# Designing an antibody Fv against the glycine cleavage system transcriptional repressor

The target, the glycine cleavage system transcriptional repressor: MNQSLIISALGSNRPGLLEGLTRHISQSGCNVSHSRCSLIDGHVLFVARLTGSWDTLARLEASAERLRRELDLDLQLRRIESRPERSHRLPYTVDIVARDRTGTLTELLSFFSEYEVEVAEVVTQSYVSDHTDTPMATIQMTVHIPDAQPLTLVRDHFMELCDRLNLDGLMEPIKH

The starting binder, numbered sequentially along each of VH and VL: VH: QVQLVQSGAELKKPGASVKLSCKASGYTFTDYRMSWVKQATGQGLEWIGEIFAVFDKIYYNEKFKGRATLTADKSTSTAYMELRSLRSEDSAVYFCARGRFRNGFDIWGTGTTVTVSS VL: DIQMTQSPSSLSASVGDRVTITCKASDHINIHLAWYQQKPGQAPRLLISGASSRQTGVPSRFSGSGTGKDYTLTISSLQPEDFATYYCQQLYSRPLTFGGGTKVEIK

A model of the two together, with the target as the first chain:
């Protein structure tokens, strides 16, 4: 009955860009059910799940090339099937400060994959430690741990991983 | 030569506010969390909260939430703690201390004495 | 919150004695425990982190051990400068709670 579509947009930010994009989405009859928007080095990244009837989503798809030109956006649209939400996942935050090193994020993601942990969000930034002139990185994640996993064990193994990789990291549950 | 230099002693009346400072030097301020710890005369240590300035995250002990406000100024490498609605039981020495997430607090300030008297 | 129960609250000892101080956590803290020494009028001094790792400049007569919920600080041969109050702290989960302290006094 209802269908879902992922939209991703990348382009140089300017006044009215996101308003124009979202206005067109709503005028096509599509609803934005989830979204993320980031600004990186003057470029906007917008990702959203859109819901609507097959026909309303098709109307948006049909206008995609016009939107690309009019808004000067790299725009991708992908039909997706609704997935049943997996019950029994617990949300955690992960905060890491470390020396900036190639491969750190991959090691972390590999760890979470081993424990069937869903990585819902990753934010990374580089900075230079002003006292030592050392390149540094921060990594912040939101992860969803299967309730079936022994949560104390996953957290303890995460801390052991941080020791092995020389990371200053903490994983804590998100409470509401 | 890592140091945490704390502001001087404070004498306050009940109901007033106080804002304490803790200036870091000799290390990169944003690489560590900064915690605040209370010690009333002859008593143990009580963790008030922490700020991790690089993440713009602040965490409070629930006992102090609503009365304590932690802030930091990255440009001056200075952490602040404000206590509002002071009571006589807030009379204590207040320490700042730095640490990494899992390690202990390796550098402490010398403490700021706050006296609340009617 | 994880409660830290430290015992004894005070003890009297002589120079040369072996002193043992214990900390029990109300929940699992997996070696994320620190020990501090505090003398009157001074800030606490970190002795041990990670339950057993001595800080630089801490004499070898100080040792820490433990796993899970149960931890000990041992002073193998008490010296005159060791008469102080000692605190444990867990660093596993916020709030980062301290034990109630152990005052070590000269007999």
């Amino acid at each position: 009955m209802n269908q879902s579509l992922i939209i991703s947009a990348l382009g140089s930010n300017r006044p009215g860009l996101l308003e124009g994009l979202t206005r067109h989405i709503s005028q096509s009859g599509c609803n934005v059910s989830h979204s993320r928007c980031s600004l990186i080095d003057g470029h906007v990244l917008f990702v959203a799940r859109l819901t609507g009837s097959w026909d309303t989503l098709a109307r948006l798809e049909a206008s995609a090339e016009r939107l690309r030109r009019e808004l000067d956006l790299d725009l991708q649209l992908r039909r997706i099937e609704s997935r049943p939400e997996r019950s029994h996942r617990l949300p955690y935050t992960v905060d890491i400060v470390a020396r900036d090193r190639t491969g750190t994020l991959t090691e972390l993601l590999s760890f979470f994959s081993e424990y069937e942990v869903e990585v819902a969000e990753v934010v990374t930034q580089s900075y230079v430690s002003d006292h030592t002139d050392t390149p540094m990185a921060t990594i912040q994640m939101t992860v969803h741990i299967p309730d079936a996993q022994p949560l104390t064990l996953v957290r303890d193994h995460f801390m052991e991983l941080c020791d092995r990789l020389n990371l200053d990291g903490l994983m804590e549950p998100i409470k509401h | 030569q890592v140091q945490l230099v704390q502001s001087g002693a404070e004498l306050k009346k009940p109901g007033a506010s106080v804002k304490l400072s803790c200036k870091a030097s000799g290390y990169t301020f944003t690489d560590y969390r900064m915690s605040w710890v209370k010690q009333a005369t002859g008593q143990g240590l009580e963790w008030i909260g922490e700020i991790f300035a690089v993440f713009d995250k602040i965490y409070y002990n629930e006992k102090f939430k609503g009365r304590a406000t932690l802030t930091a100024d990255k440009s001056t490498s200075t952490a602040y703690m404000e206590l509002r609605s002071l009571r006589s039981e807030d009379s204590a020495v207040y320490f700042c201390a730095r640490g990494r997430f899992r390690n202990g607090f390796d550098i402490w300030g010398t403490g700021t004495t706050v006296t609340v008297s009617s | 919150d994880i409660q830290m129960t430290q015992s004894p609250s005070s003890l009297s000892a002589s120079v040369g004695d072996r002193v043992t101080i214990t900390c029990k956590a109300s929940d699992h803290i997996n070696i994320h425990l620190a020990w501090y020494q505090q003398k009157p009028g001074q800030a606490p001094r970190l002795l041990i982190s990670g339950a057993s790792s001595r800080q630089t400049g801490v004499p070898s007569r100080f040792s820490g051990s433990g796993t899970g919920k149960d931890y000990t600080l041992t002073i193998s041969s008490l010296q005159p400068e060791d008469f102080a109050t000692y605190y444990c702290q867990q660093l596993y989960s916020r709030p980062l709670t301290f034990g109630g302290g152990t005052k070590v006094e000269i007999k």

All structures and binding effects here are computed rather than measured, and they may be mistaken.

## The VL CDR3 loop

Does leucine in place of VL Tyr92 count as a gain in binding? No, it is predicted to lose binding. Tyrosine rests against Arg155 and Met159 on a target helix, hydrogen-bonds to target Asp156, and bonds to Arg155 through its backbone. Leucine only grazes Met159, which suggests that hydrophobicity alone is not enough here.

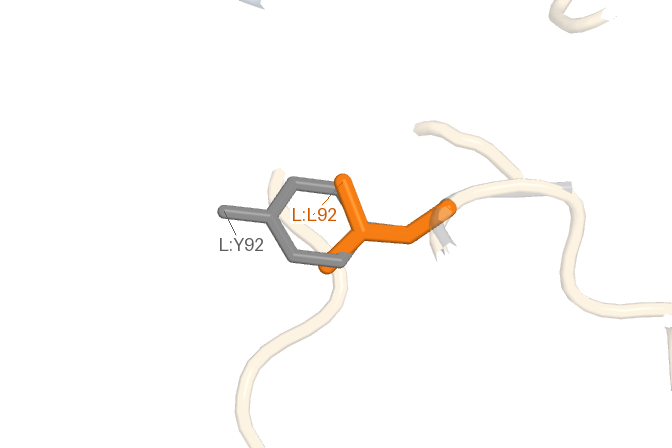
Leucine in place of VL Tyr92, with the old binder overlaid on the new pose, the old side chain gray, the new one orange, and no target residue (otherwise blue) near enough to draw. Only one of the repeated predictions is pictured each time, with dashes for its possible hydrogen bonds; the text goes by what most predictions agree on, which may be fewer bonds.

Does the variant with lysine in place of VL Arg94 bind less well than the baseline, the best design so far? No, it is modelled to bind about as well. Lysine preserves the salt bridge to target Glu172, so the positive side chains seem interchangeable, despite some shifting of contacts elsewhere. The baseline keeps arginine.

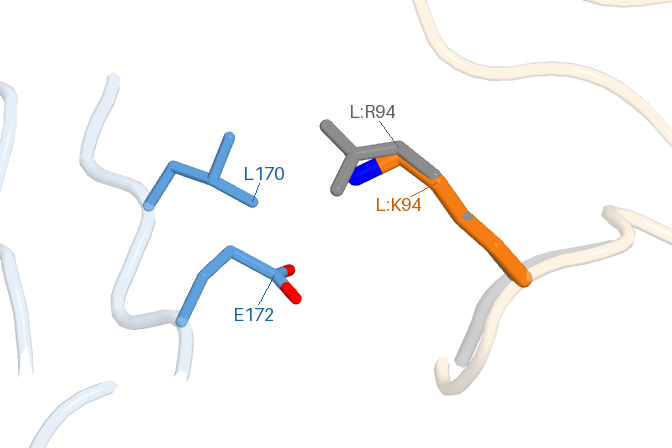
Lysine in place of VL Arg94 near target Leu170 and Glu172, with the old binder overlaid on the new pose.

With asparagine in place of VL Tyr92, which way does binding move, if at all? Downward: predicted binding deteriorates. Asparagine merely brushes target Arg155 and Met159, and the hydrogen bonds to Arg155 and Asp156 disappear. It is polar, but probably too short to stand in for tyrosine.

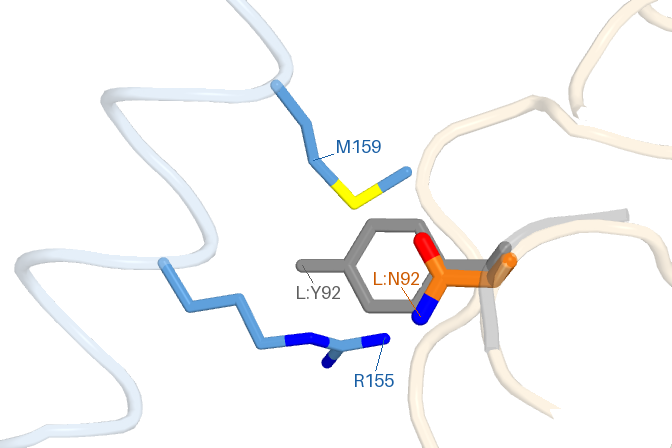
Asparagine in place of VL Tyr92 near target Arg155 and Met159, with the old binder overlaid on the new pose.

Should isoleucine in place of VL Leu91 be considered a gain-of-binding mutation? Yes, it is predicted to gain binding, and it joins the baseline. Neither residue has a lasting contact with the target, so the contacts do not explain the result. Branching closer to the backbone might influence the loop's shape, but that is conjecture.

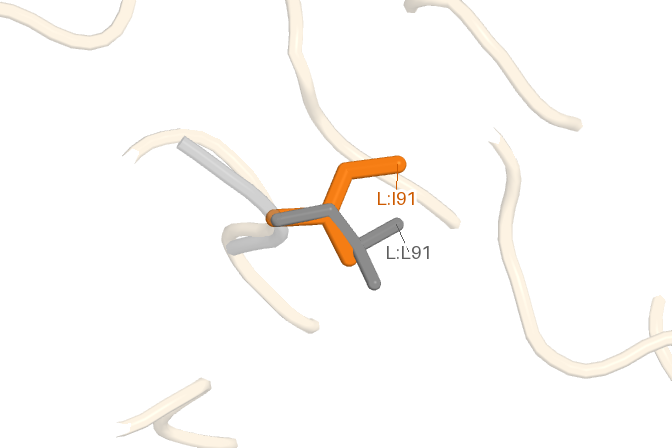
Isoleucine in place of VL Leu91, with no target residue near enough to draw.

## The VH loops and the target's strands

Does tyrosine in place of VH Phe55 leave binding weaker than the baseline's? Yes, it is predicted to be far weaker. This CDR2 phenylalanine lies across target Asp95, Ile96, Val97, Thr138 and Gln140. Tyrosine keeps Thr138 and Gln140, reaches Gln125 and hydrogen-bonds to Thr138, but leaves Asp95, Ile96 and Val97. Accommodating the hydroxyl appears to displace the ring, at a cost the new bond does not repay.

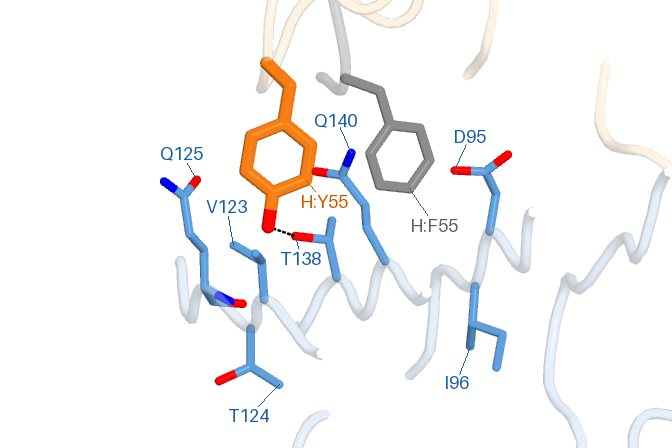
Tyrosine in place of VH Phe55, among target residues including Asp95, Ile96, Gln125, Thr138 and Gln140.

In which direction, if any, does histidine in place of VH Arg100 shift binding? Downward, according to the prediction. Both side chains touch target Asp168 from CDR3, but only arginine forms a salt bridge with it. Histidine is shorter and mostly uncharged at neutral pH, so the missing charge pair is the likely cause.

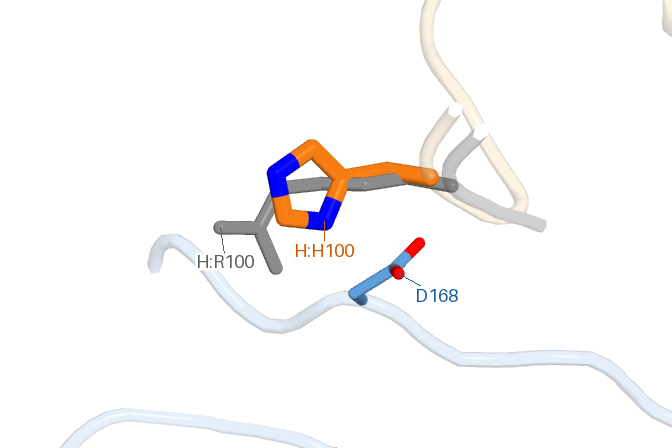
Histidine in place of VH Arg100, beside target Asp168.

Is tyrosine in place of VH Arg33 a gain-of-binding mutation? No, computed binding falls. This CDR1 arginine has no persistent target contact in the current baseline, and tyrosine only skims target Asp95. The cost may be indirect: amid other rearrangements, VH Thr28 loses its hydrogen bond to target Ser129, and VH Val54 parts from target Thr138.

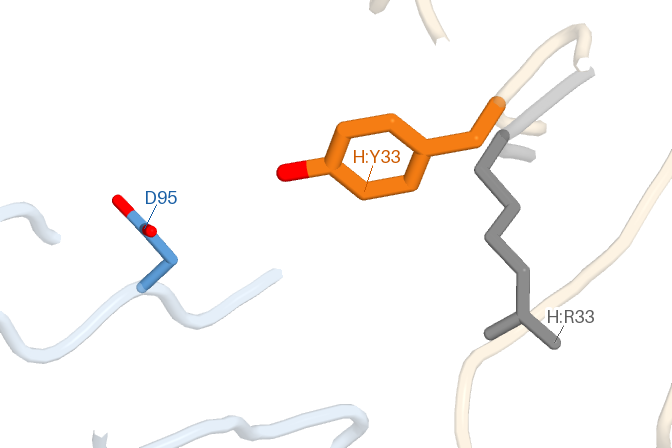
Tyrosine in place of VH Arg33, beside target Asp95.

Does the variant with isoleucine in place of VH Phe55 bind less well than the baseline? No, it is predicted to bind better, and this step is carried forward. Isoleucine gives up target Ile96 and Val97 but stays against Asp95, Thr138 and Gln140. Elsewhere, VH Phe101 loses some packing, while VH Arg33 gains a salt bridge to target Asp168. The smaller hydrophobic side chain may let the loops settle into a position that allows this bridge.

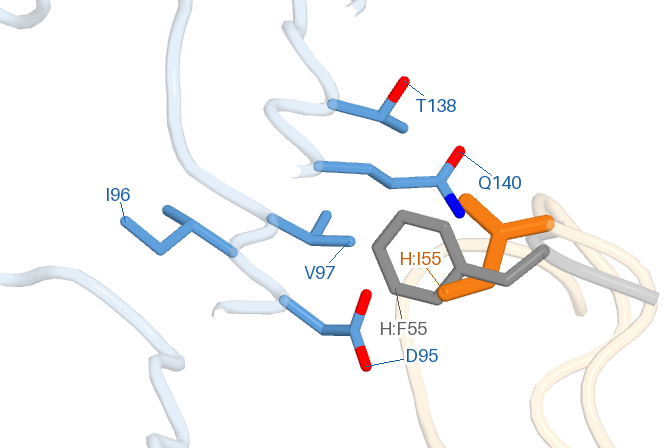
Isoleucine in place of VH Phe55, with target Asp95, Ile96, Val97, Thr138 and Gln140.

## VL CDR3 and the target's helix

What is the direction of any change with aspartate in place of VL Tyr92? Downward: modelled binding weakens. Aspartate keeps the backbone hydrogen bond to target Arg155 and adds a salt bridge to it. However, it loses tyrosine's packing against Arg155 and Met159, and puts a negative charge near target Asp156, formerly a hydrogen-bond partner. Repulsion and lost packing plausibly outweigh the bridge.

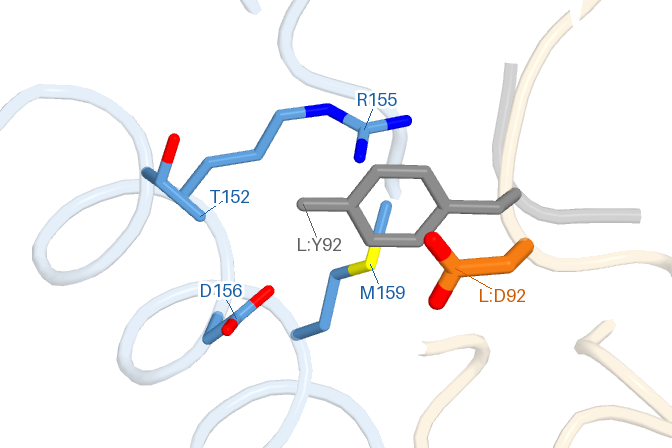
Aspartate in place of VL Tyr92, with target Thr152, Arg155, Asp156 and Met159.

Should aspartate in place of VL Ser93 be counted as a gain? No, its predicted effect is about neutral, and serine stays. Serine makes only glancing contact with target Arg155 and Glu172. Aspartate forms a salt bridge with Arg155 but sits near the negative Glu172, so attraction and repulsion may roughly cancel.

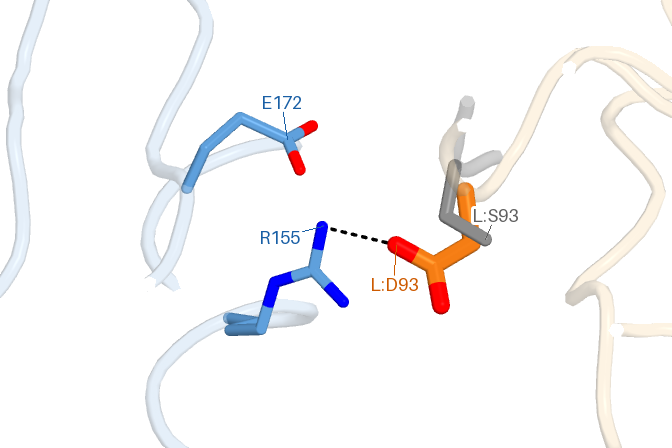
Aspartate in place of VL Ser93, with target Arg155 and Glu172.

Does lysine in place of VL Tyr92 weaken binding relative to the baseline? Yes, and the predicted loss is large. The variant cannot be placed reliably on the target, so its contacts are unknown. Losing tyrosine's hold on the helix while bringing a positive charge toward target Arg155 is only a possible explanation.

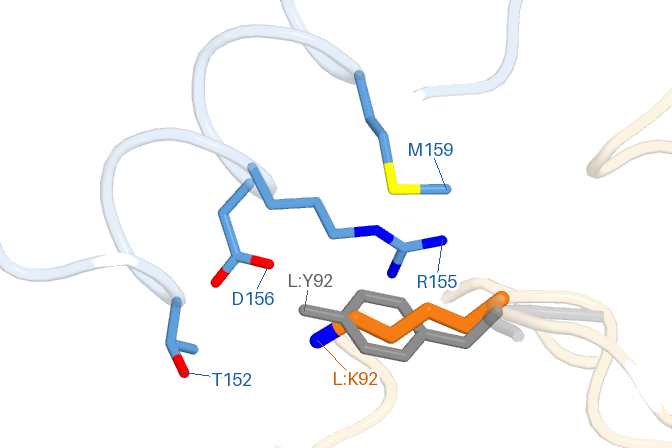
Lysine in place of VL Tyr92, overlaid on the earlier design's pose, with target Thr152, Arg155, Asp156 and Met159.

## VH CDR1 and CDR2

Now that the baseline carries VH Ile55, which way, if any, does tyrosine in place of VH Arg33 move binding? Sharply downward, in the prediction. This time the mutation removes a salt bridge to target Asp168, and tyrosine again hardly reaches Asp95. VH Ile55 and Lys57 also lose packing against target Asp95. The broken bridge probably explains the heavier penalty: a residue's value can change after a mutation elsewhere.

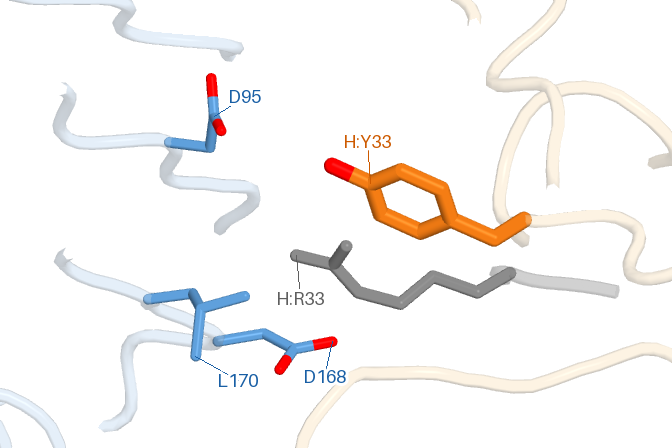
Tyrosine in place of VH Arg33, with target Asp95, Asp168 and Leu170.

Does phenylalanine in place of VH Val54 qualify as a gain-of-binding mutation? No, it is expected to lose binding. The ring keeps valine's contacts with target Tyr127 and Thr138 and extends to Gln125. However, VH Ile55 comes away from target Asp95 and Thr138, suggesting that the extra bulk unseats its neighbor.

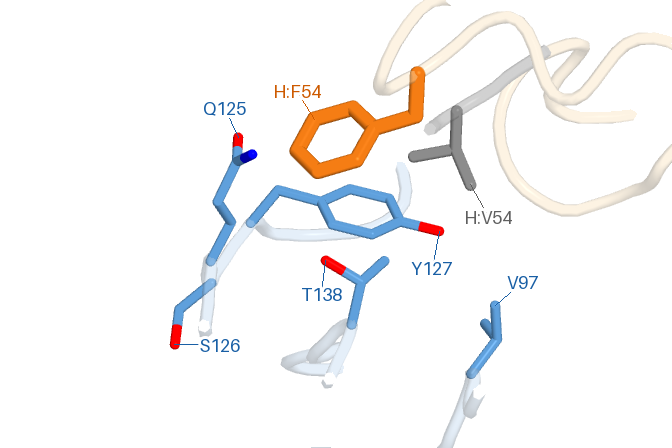
Phenylalanine in place of VH Val54, with target Val97, Gln125, Ser126, Tyr127 and Thr138.

## The VL side of the interface

Does the variant with leucine in place of VL Tyr92 bind less well than the present baseline? Yes, it is predicted to bind less well. Leucine now sits against target Met159, but still lacks the hydrogen bonds to Arg155 and Asp156. VL His28 also loses its hydrogen bond to target Asp156. Again, nonpolar contact seems to replace only part of what tyrosine supplies.

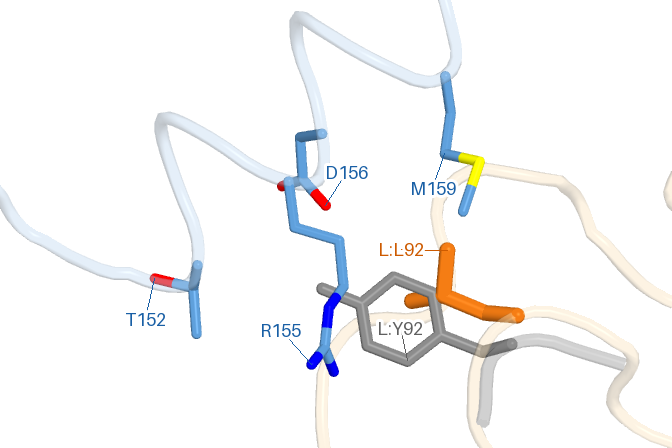
Leucine in place of VL Tyr92, with target Thr152, Arg155, Asp156 and Met159.

For tyrosine in place of VL Arg94, what is the direction of any change? Upward: predicted binding improves, and the mutation is kept. Arginine's salt bridge and backbone hydrogen bond to target Glu172 are lost, but tyrosine lies against both Glu172 and Leu170. Among other shifts, VH Arg33 meets target Leu170 and VH Lys57 hydrogen-bonds to target Thr93, while VH Arg102 loses its salt bridge to target Asp163. Covering the nonpolar Leu170 may be worth more than the charge pairing.

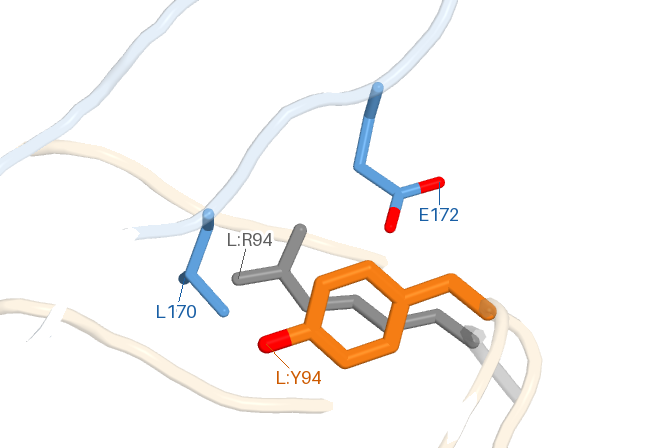
Tyrosine in place of VL Arg94, with target Leu170 and Glu172.

## The whole interface

The best design combines VL Ile91, VH Ile55 and VL Tyr94, and is predicted to bind far better than the starting design, with a confidently modelled interface.

Its sequence: VH: QVQLVQSGAELKKPGASVKLSCKASGYTFTDYRMSWVKQATGQGLEWIGEIFAVIDKIYYNEKFKGRATLTADKSTSTAYMELRSLRSEDSAVYFCARGRFRNGFDIWGTGTTVTVSS VL: DIQMTQSPSSLSASVGDRVTITCKASDHINIHLAWYQQKPGQAPRLLISGASSRQTGVPSRFSGSGTGKDYTLTISSLQPEDFATYYCQQIYSYPLTFGGGTKVEIK

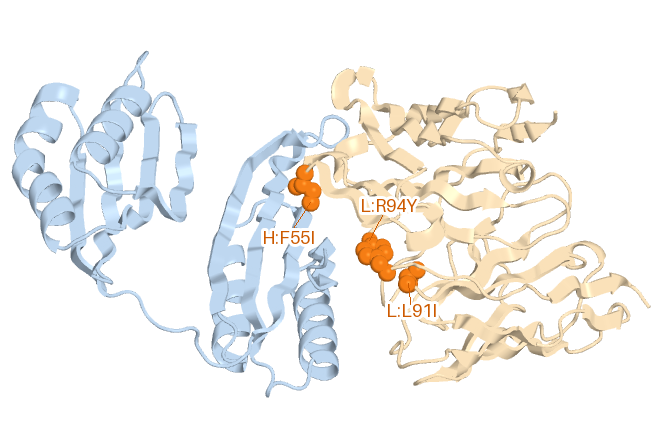
The final complex, with the target pale blue, the binder pale orange, and side chains that differ from the start as orange spheres.

At the target's helix, the predictions favor VL Tyr92, whose ring and hydroxyl suit target Met159 and Asp156. Along the strands, they favor an aromatic VL Tyr94 over target Leu170, compact hydrophobic VH Val54 and Ile55 against target Thr138, and positive VH Arg33 and Arg100 near target Asp168. They also prefer VL Ile91, for reasons the contacts leave open. VH Thr28 and Asp31 supply modelled hydrogen bonds around target Ser129, though no step tests them.

The predictions argue against leucine, asparagine, aspartate and especially lysine at VL 92, against aromatic bulk at VH 54 or 55, and against giving up the arginines near target Asp168. They show no benefit from adding a salt bridge to target Arg155 when the new aspartate also lands beside an acidic target residue.